Design review: a minibinder against a CheW-like protein

Target, a CheW-like domain-containing protein from Aurantimonadaceae (possibly a single domain of it): MSQITETNDPSLQDYLTVALGDDLFGIKVALVHEVLDPPAMTRVPNAPAFAPGLVNVRGNVLPLIDLRNRFGMEPTTDTESTRLIVSEVAAAGETFHVGIKTDAVFEVIHVRAAEVEAMPEYGTRWPSRYLDGVVRQDGRFVVLLDVERLLEDA

Starting binder, 90 residues: MDRERALRLLGRLASRLPPEEREILAALIVGGLSEEGEDSLIRRIEDEEFGREIQEVARRLRGRPPKESSREFFRRFAFARRFMREAEER

Modelled complex:
């Protein structure tokens, strides 16, 4: 028995595709624990703008990550497509979950390491330090996130 | 009061909240036990000596994470998370 894709080919990585506005991003499936409708957020006074508060997922408290803010995008209001991606990360010497708020969630894509390109330094608002790179999928770019690097100070 | 005693007292406070409201306490701890939340919690304590110990814990933990420091925010979150886990194990 085995899944024939994820563990048998180390050059192949699966990414969950998500949207922020018209832009597509990928989160490594191996780090995704679940996808939820976003629960209410409790603000933390004087928190970093990209991590403004906490959410409670069935008794488990975890930080909410505002990717739009992290990338300098305009805020938006939640819709029926808005999702919270519960993802495992390592930060502050510990492993825990964070909730990454996205405008929409789409399909899983299968990415070969050779297909991943470096993000161009000029003409983009996606700082390369937060990324594994970029891949083309069906004529569109998908920006591959490094979730742990997203949590670090610049 | 030493840090270990402070952690135990915060754990007892955490156990008084139902699981669906734990983010309130976590937010207070990460945000430095703001005056508004601190007063409400301390008034629930009938034991005078325990109440004084909670006030001392609040003074030592009172503070605000810098807005620009995600490292400090996540350190405080990890700290609050350990208290909530320890309270559940009892």
């Amino acid at each position: 028995m085995s899944q024939i894709t994820e563990t048998n080919d180390p050059s192949l990585q699966d990414y969950l595709t998500v949207a922020l506005g018209d832009d597509l991003f990928g989160i490594k499936v191996a780090l995704v624990h679940e996808v939820l409708d976003p629960p209410a957020m409790t603000r933390v006074p004087n928190a970093p703008a990209f991590a403004p508060g906490l959410v409670n997922v069935r008794g488990n408290v975890l930080p909410l990550i505002d990717l739009r803010n992290r990338f300098g995008m305009e805020p938006t209001t939640d819709t029926e497509s808005t999702r919270l991606i519960v993802s495992e990360v390592a930060a502050a010497g510990e492993t825990f979950h964070v909730g990454i708020k996205t405008d929409a969630v789409f399909e899983v894509i299968h990415v070969r390491a050779a297909e991943v390109e470096a993000m161009p330094e000029y003409g983009t608002r996606w700082p390369s330090r937060y990324l594994d790179g970029v891949v083309r999928q069906d004529g569109r770019f998908v920006v591959l996130l490094d979730v742990e690097r997203l949590l670090e100070d610049a | 009061m030493d840090r270990e005693r402070a952690l135990r007292l915060l754990g007892r406070l955490a156990s008084r909240l139902p699981p669906e409201e734990r983010e309130i306490l976590a937010a207070l701890i990460v945000g430095g036990l703001s005056e508004e939340g601190e007063d409400s919690l301390i008034r629930r304590i009938e034991d005078e000596e325990f109440g004084r110990e909670i006030q001392e814990v609040a003074r030592r933990l009172r503070g605000r994470p810098p807005k620009e420091s995600s490292r400090e925010f996540f350190r405080r979150f990890a700290f609050a998370r350990r208290f909530m886990r320890e309270a559940e194990e009892r």

The site centered on a hydrophobic patch formed by target strand residues L54, V61, L62, P63 and F96. Around it lay the target's loop from T42 to A51, the polar N56, and the acidic E94 and D153. Binder helix 5 lay across the patch, while helix 2 reached target T42, V44, N56 and V61. All structures and outcomes here were computed from models of the interface, and none was measured. Each variant mutated the reference, meaning the best binder up to that point.

1. E20T, E21Y and F73I together sharply lowered predicted affinity relative to the starting design, and the binder could no longer be placed reliably. Binder E20 and E21, in a loop, had made little or no contact, but F73 in helix 5 had rested against target V44, A47, P48, A51 and P63. A shorter, branched isoleucine may have covered that surface poorly, although the loop mutations could also have contributed.

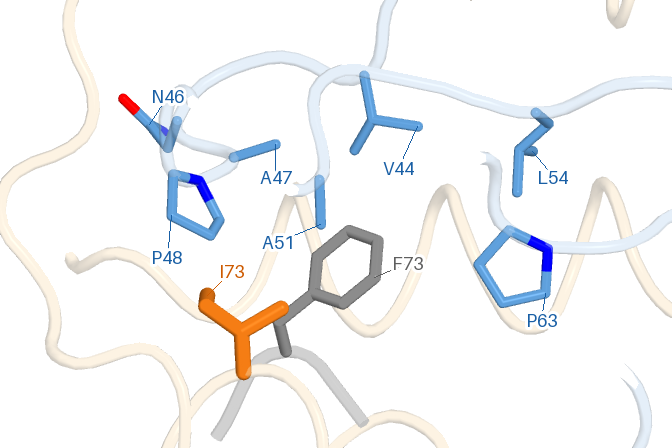
F73I near target V44, A47, P48, A51 and P63, with the old side chain in gray, the new one in orange and target residues in blue. The close-ups each come from a single predicted structure, whose polar contacts are dashed; the description keeps to bonds found in a majority of the models.

2. S70A strengthened the modelled interaction and became the reference. In helix 5, binder S70 had touched target F50 and hydrogen-bonded to D153 and the backbone of L151. Alanine gave up the hydroxyl's bonds, but lay against F50 and D153 and kept the backbone hydrogen bond to D153. A small nonpolar group probably suited the space beside the F50 ring better than a hydroxyl, which is costly to strip of water.

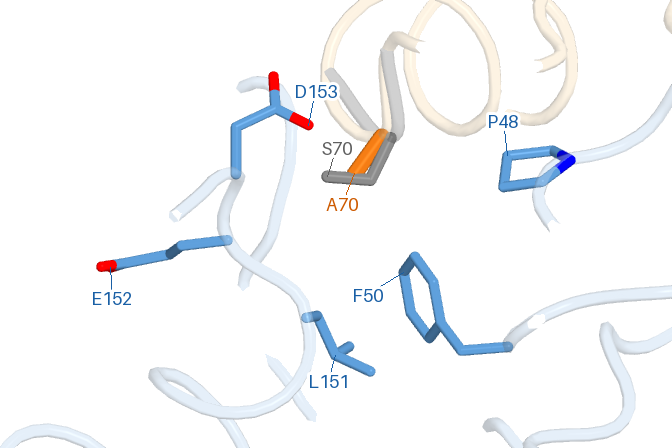
S70A beside target F50, L151 and D153.

3. With R22Y and E23Y, predicted affinity fell steeply and no dependable binding pose emerged. In helix 2, binder R22 had hydrogen-bonded to the backbone of target G59, while E23 had touched T42, N56 and V61 and hydrogen-bonded to N56. Rigid aromatic rings may have been unable to reproduce these polar links, though the two effects could not be separated.

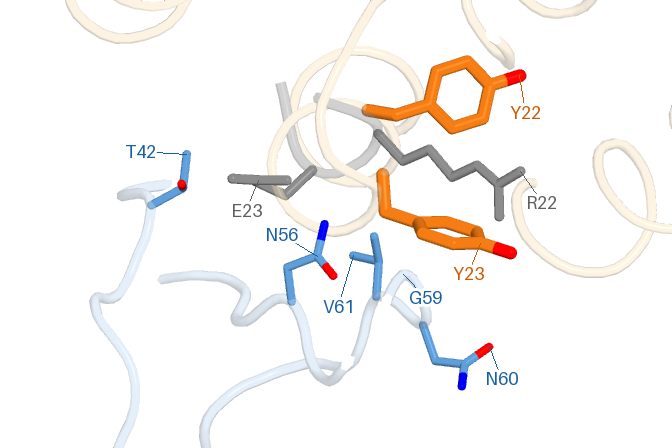
R22Y and E23Y near target T42, N56, G59 and V61, with the variant laid onto the reference pose.

4. A26G, S69T and A70K made the modelled interaction much weaker, leaving the binder's position uncertain. Binder A26 had only grazed target L54 and V61, and S69 had grazed P48 and D153. A70 was more closely engaged, and a long, charged lysine may not have fitted against target F50, even with acidic D153 nearby. Glycine could also have destabilized helix 2.

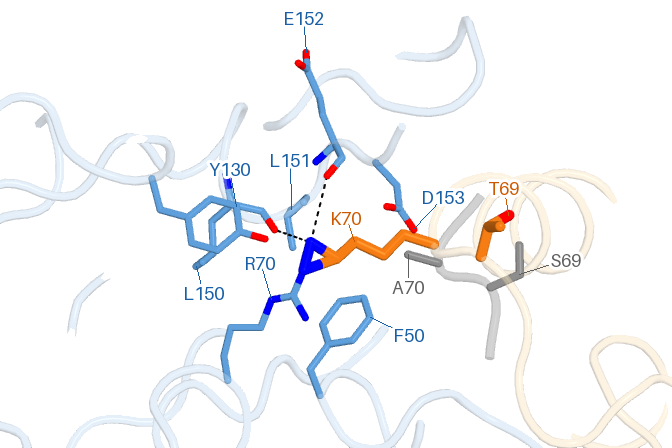
A70K and S69T near target F50, L151 and D153.

5. S69A, F74Y and F77V brought a large drop in predicted affinity, with no credible pose. Binder S69 was peripheral, but the two helix 5 rings covered the central patch: F74 met target P63, A91, F96 and L151, and F77 met L54, V61, L62, P63 and F96. Tyrosine would bring a hydroxyl into nonpolar surroundings, and valine would fill less space. Either or both could have been responsible.

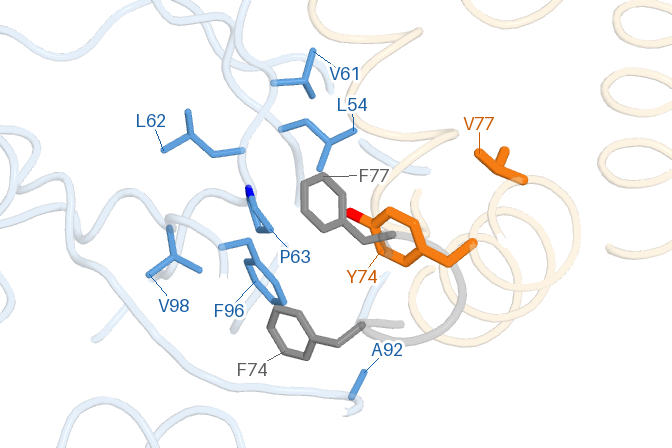
F74Y and F77V near target L54, V61, P63 and F96, with the variant superimposed on the reference pose.

6. A70K paired with A78I greatly weakened the modelled interaction, and the complex could not be predicted with confidence. Both mutations enlarged small helix 5 residues that had sat against the target, A70 at F50 and D153, and A78 at E94. Crowding was a plausible cause. As in variant 4, the lysine came with another change, so its own effect remained unknown.

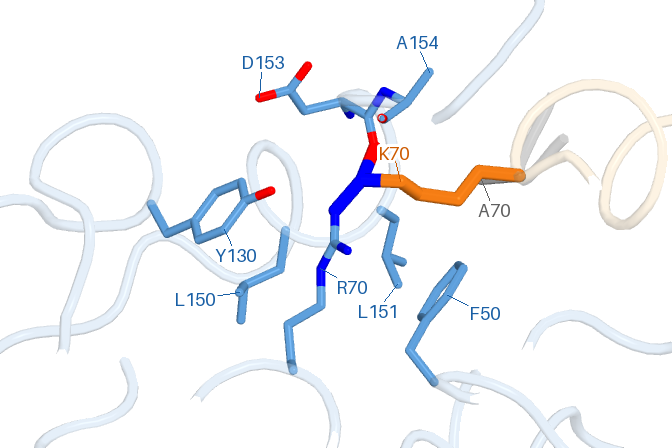
A70K among target F50, L150, L151 and D153.

7. Under E23F, P66E and K67F, predicted affinity dropped far below the reference and the pose became unreliable. Binder loop residues P66 and K67 had only brushed the target around N46. The clearer loss was probably at binder E23, because a phenylalanine side chain cannot hydrogen-bond to target N56. This agreed with variant 3, though neither variant isolated position 23.

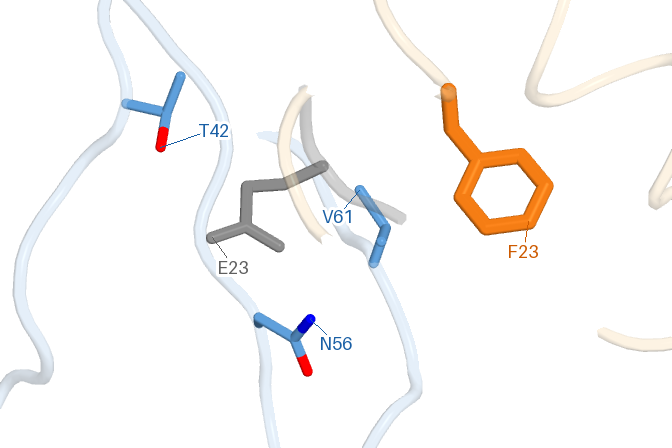
E23F near target T42, N56 and V61, with the variant laid onto the reference pose.

8. R22D, F73I and R75K left the modelled interaction far weaker, without a well-defined pose. Aspartate could not donate the hydrogen bond that binder R22 had made to the backbone of target G59, and isoleucine again removed the ring beside target V44, A47, P48, A51 and P63. R75K, a conservative change at a residue that scarcely reached target A92, seemed the least likely cause.

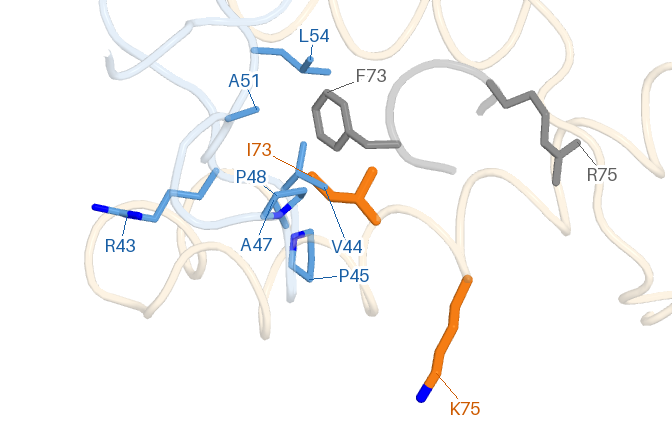
F73I and R75K, with target V44, A47, P48, A51 and L54, after superposition of the variant on the reference pose.

9. E21D and F73Y raised predicted affinity, and both were carried into the new reference. Binder Y73 stayed against target A47, P48 and A51 and added a hydrogen bond to the A51 backbone, while contact with V44 and P63 lapsed. D21 now lightly touched target N56, and binder R44 lost a hydrogen bond to target T42. Tyrosine may have suited a loop offering both nonpolar surface and backbone partners, but the gain belonged to the pair.

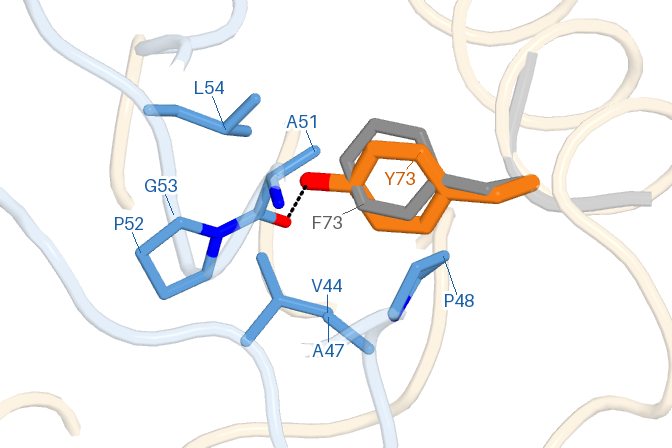
F73Y beside target V44, A47, P48 and A51.

10. A27E, P66L and F77N cut predicted affinity heavily, and the binder found no convincing placement. Asparagine put a small polar amide where binder F77 had covered target L54, V61, L62, P63 and F96, which was probably the main cost. A27E also added charge near target V44 and L54, which the alanine had just reached. Binder P66 had only skimmed target N46.

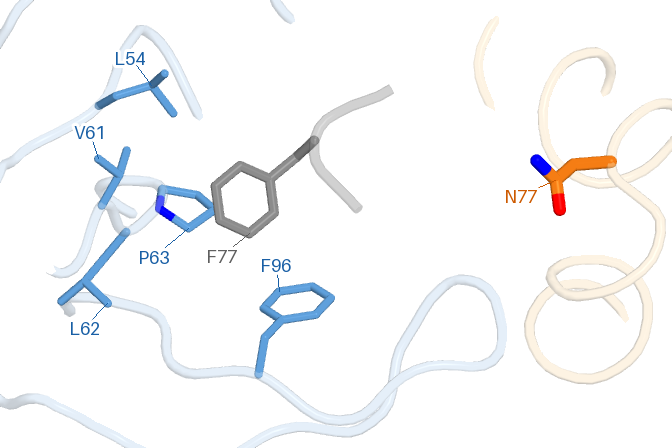
F77N over target L54, V61, L62, P63 and F96, with the variant laid onto the reference pose.

11. With E53R, K67Y and Y73F, the modelled interaction got much weaker. Binder position 53, in helix 4, stayed clear of the target, and Y67 settled against target N46, A47 and P48, which the lysine had only grazed. F73 kept the tyrosine's nonpolar contacts and regained target P63, but lost the hydrogen bond to A51. Binder M84 also left target V61. These modest shifts did not explain so large a decline.

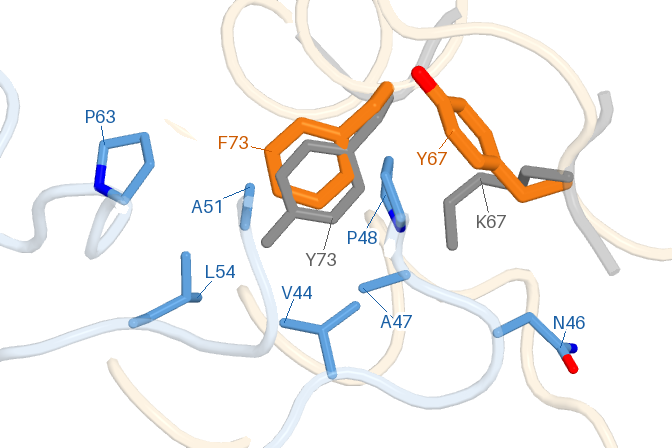
Y73F and K67Y near target N46, A47, P48, A51 and P63.

12. A70S, which restored the original serine, caused a large fall in predicted affinity. Serine kept the contact with target F50 and the backbone bond to D153, and added another hydrogen bond to D153. Elsewhere, binder Y73 lost its bond to target A51, and M84 lost touch with target V61, suggesting that helix 5 had shifted. As in variant 2, alanine fared better despite its poorer hydrogen bonding.

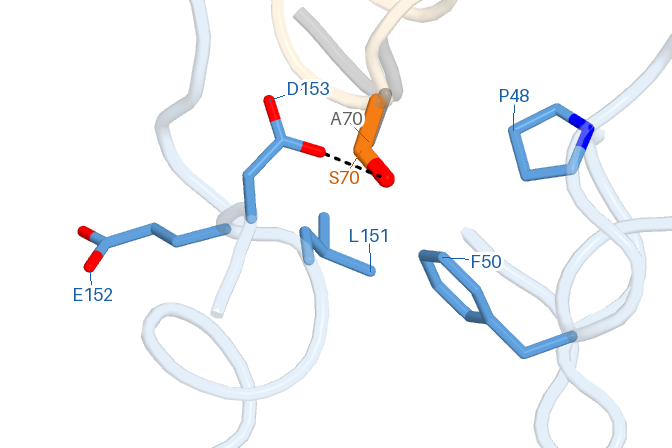
A70S next to target F50, L151 and D153.

13. A27F and R81E weakened the modelled interaction severely, and no pose could be trusted. Binder A27 in helix 2 had lightly met target T42, V44 and L54, where a ring may have been too bulky. Binder R81 in helix 5 had touched target F96 and formed a salt bridge with E94, so glutamate could have turned attraction into repulsion.

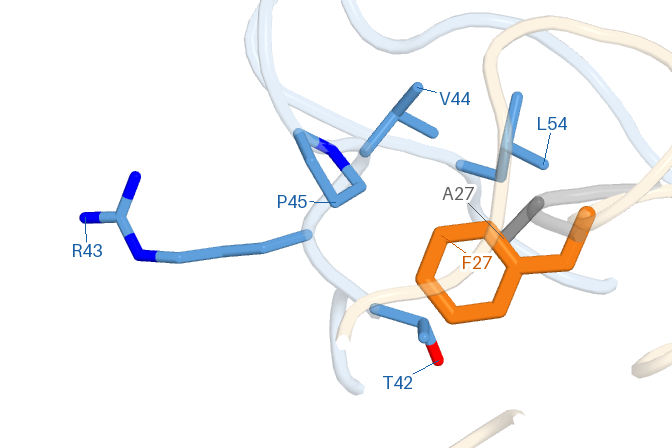
A27F near target T42, V44, P45 and L54.

14. I24L, R81S and M84F increased predicted affinity, and this variant became the reference. None of the new side chains held a steady contact. Binder position 24 lost its light touch on target T42, position 81 its salt bridge to E94 and contact with F96, and position 84 its contact with V61. Binder Y73 also lost its bond to target A51. The contacts did not account for the gain, but showed that both this bond and the R81 salt bridge were dispensable in this setting.

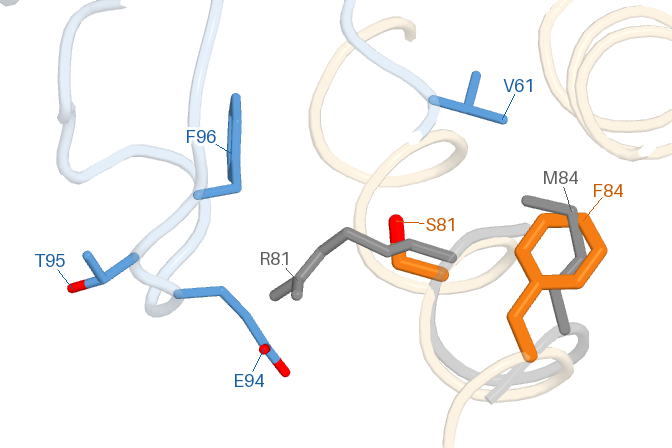
R81S and M84F near target V61, E94 and F96.

15. F77K alone sent predicted affinity sharply down and left the binding mode unresolved. Binder F77 had lain on target L54, V61, L62, P63 and F96. Lysine presumably failed to replace the ring's broad nonpolar face, and brought a charge to a patch with nothing to balance it.

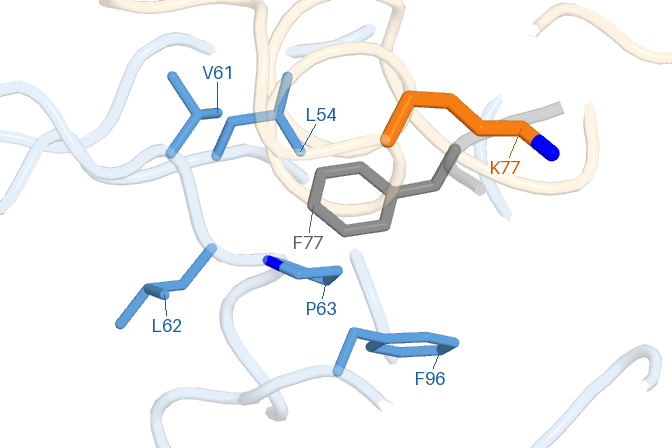
F77K over target L54, V61, L62, P63 and F96, with the variant superimposed on the reference pose.

16. R12A, K67P and F77V made the modelled interaction weaker. Binder position 12, in helix 1, remained out of contact, and P67 just reached target N46. V77 retained only target P63 from the patch the ring had covered. Binder F74 gained target A51 and F84 gained V61, while binder E23, P65 and S69 lost links to target T42, N46 and D153, respectively. Valine probably underfilled the patch, though the pose survived here, unlike in variant 5.

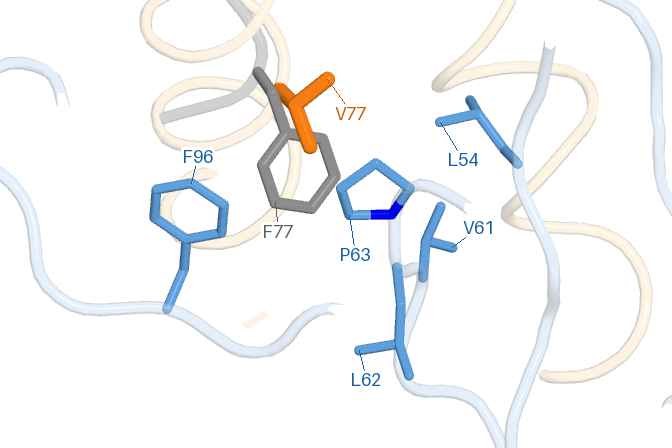
F77V against target L54, V61, L62, P63 and F96.

The best design was variant 14, carrying E21D, I24L, S70A, F73Y, R81S and M84F. Its interface was confidently modelled, and its predicted affinity was far above that of the starting binder.

Final binder: MDRERALRLLGRLASRLPPEDRELLAALIVGGLSEEGEDSLIRRIEDEEFGREIQEVARRLRGRPPKESAREYFRRFAFASRFFREAEER

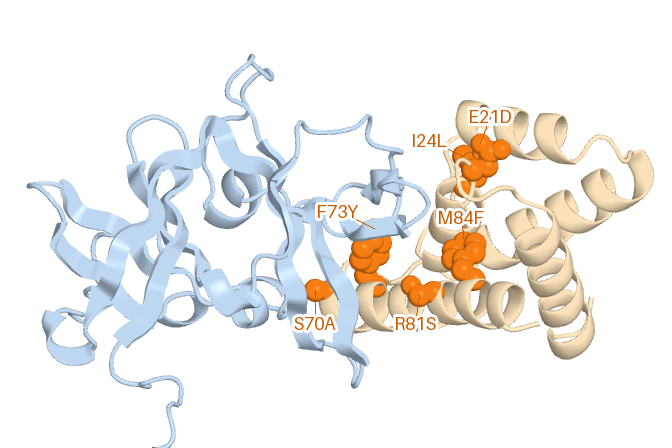
The final complex, with the target in pale blue, the binder in pale orange and side chains that differ from the start as orange spheres.

For this target, the predictions favored an interface carried by large nonpolar rings on helix 5. Binder F77 had the clearest support, covering target L54, V61, L62, P63 and F96. Every variant with lysine, asparagine or valine there did worse, though only lysine was tested alone. Beside it, binder F74 met target F50, P63, I65, F96 and L151, and an aromatic residue at 73, finally tyrosine, lay along target A47, P48 and A51. Binder position 70 preferred alanine to serine in both direct comparisons, with its backbone bonded to target D153.

Around that core, the final model kept binder E23 hydrogen-bonded to target N56, S69 and the R71 backbone bonded to target D153, and R82 paired with target E94. Binder V30 touched target V44, and binder G31, P65 and P66 met target N46.

Above all, the predictions argued against charge at binder position 77 and serine at 70. More tentatively, since these came only in combinations, they disfavored lysine at 70, isoleucine at 73, tyrosine at 74, replacing R22 or E23, enlarging A27 or A78, and placing an acid at 81 near target E94.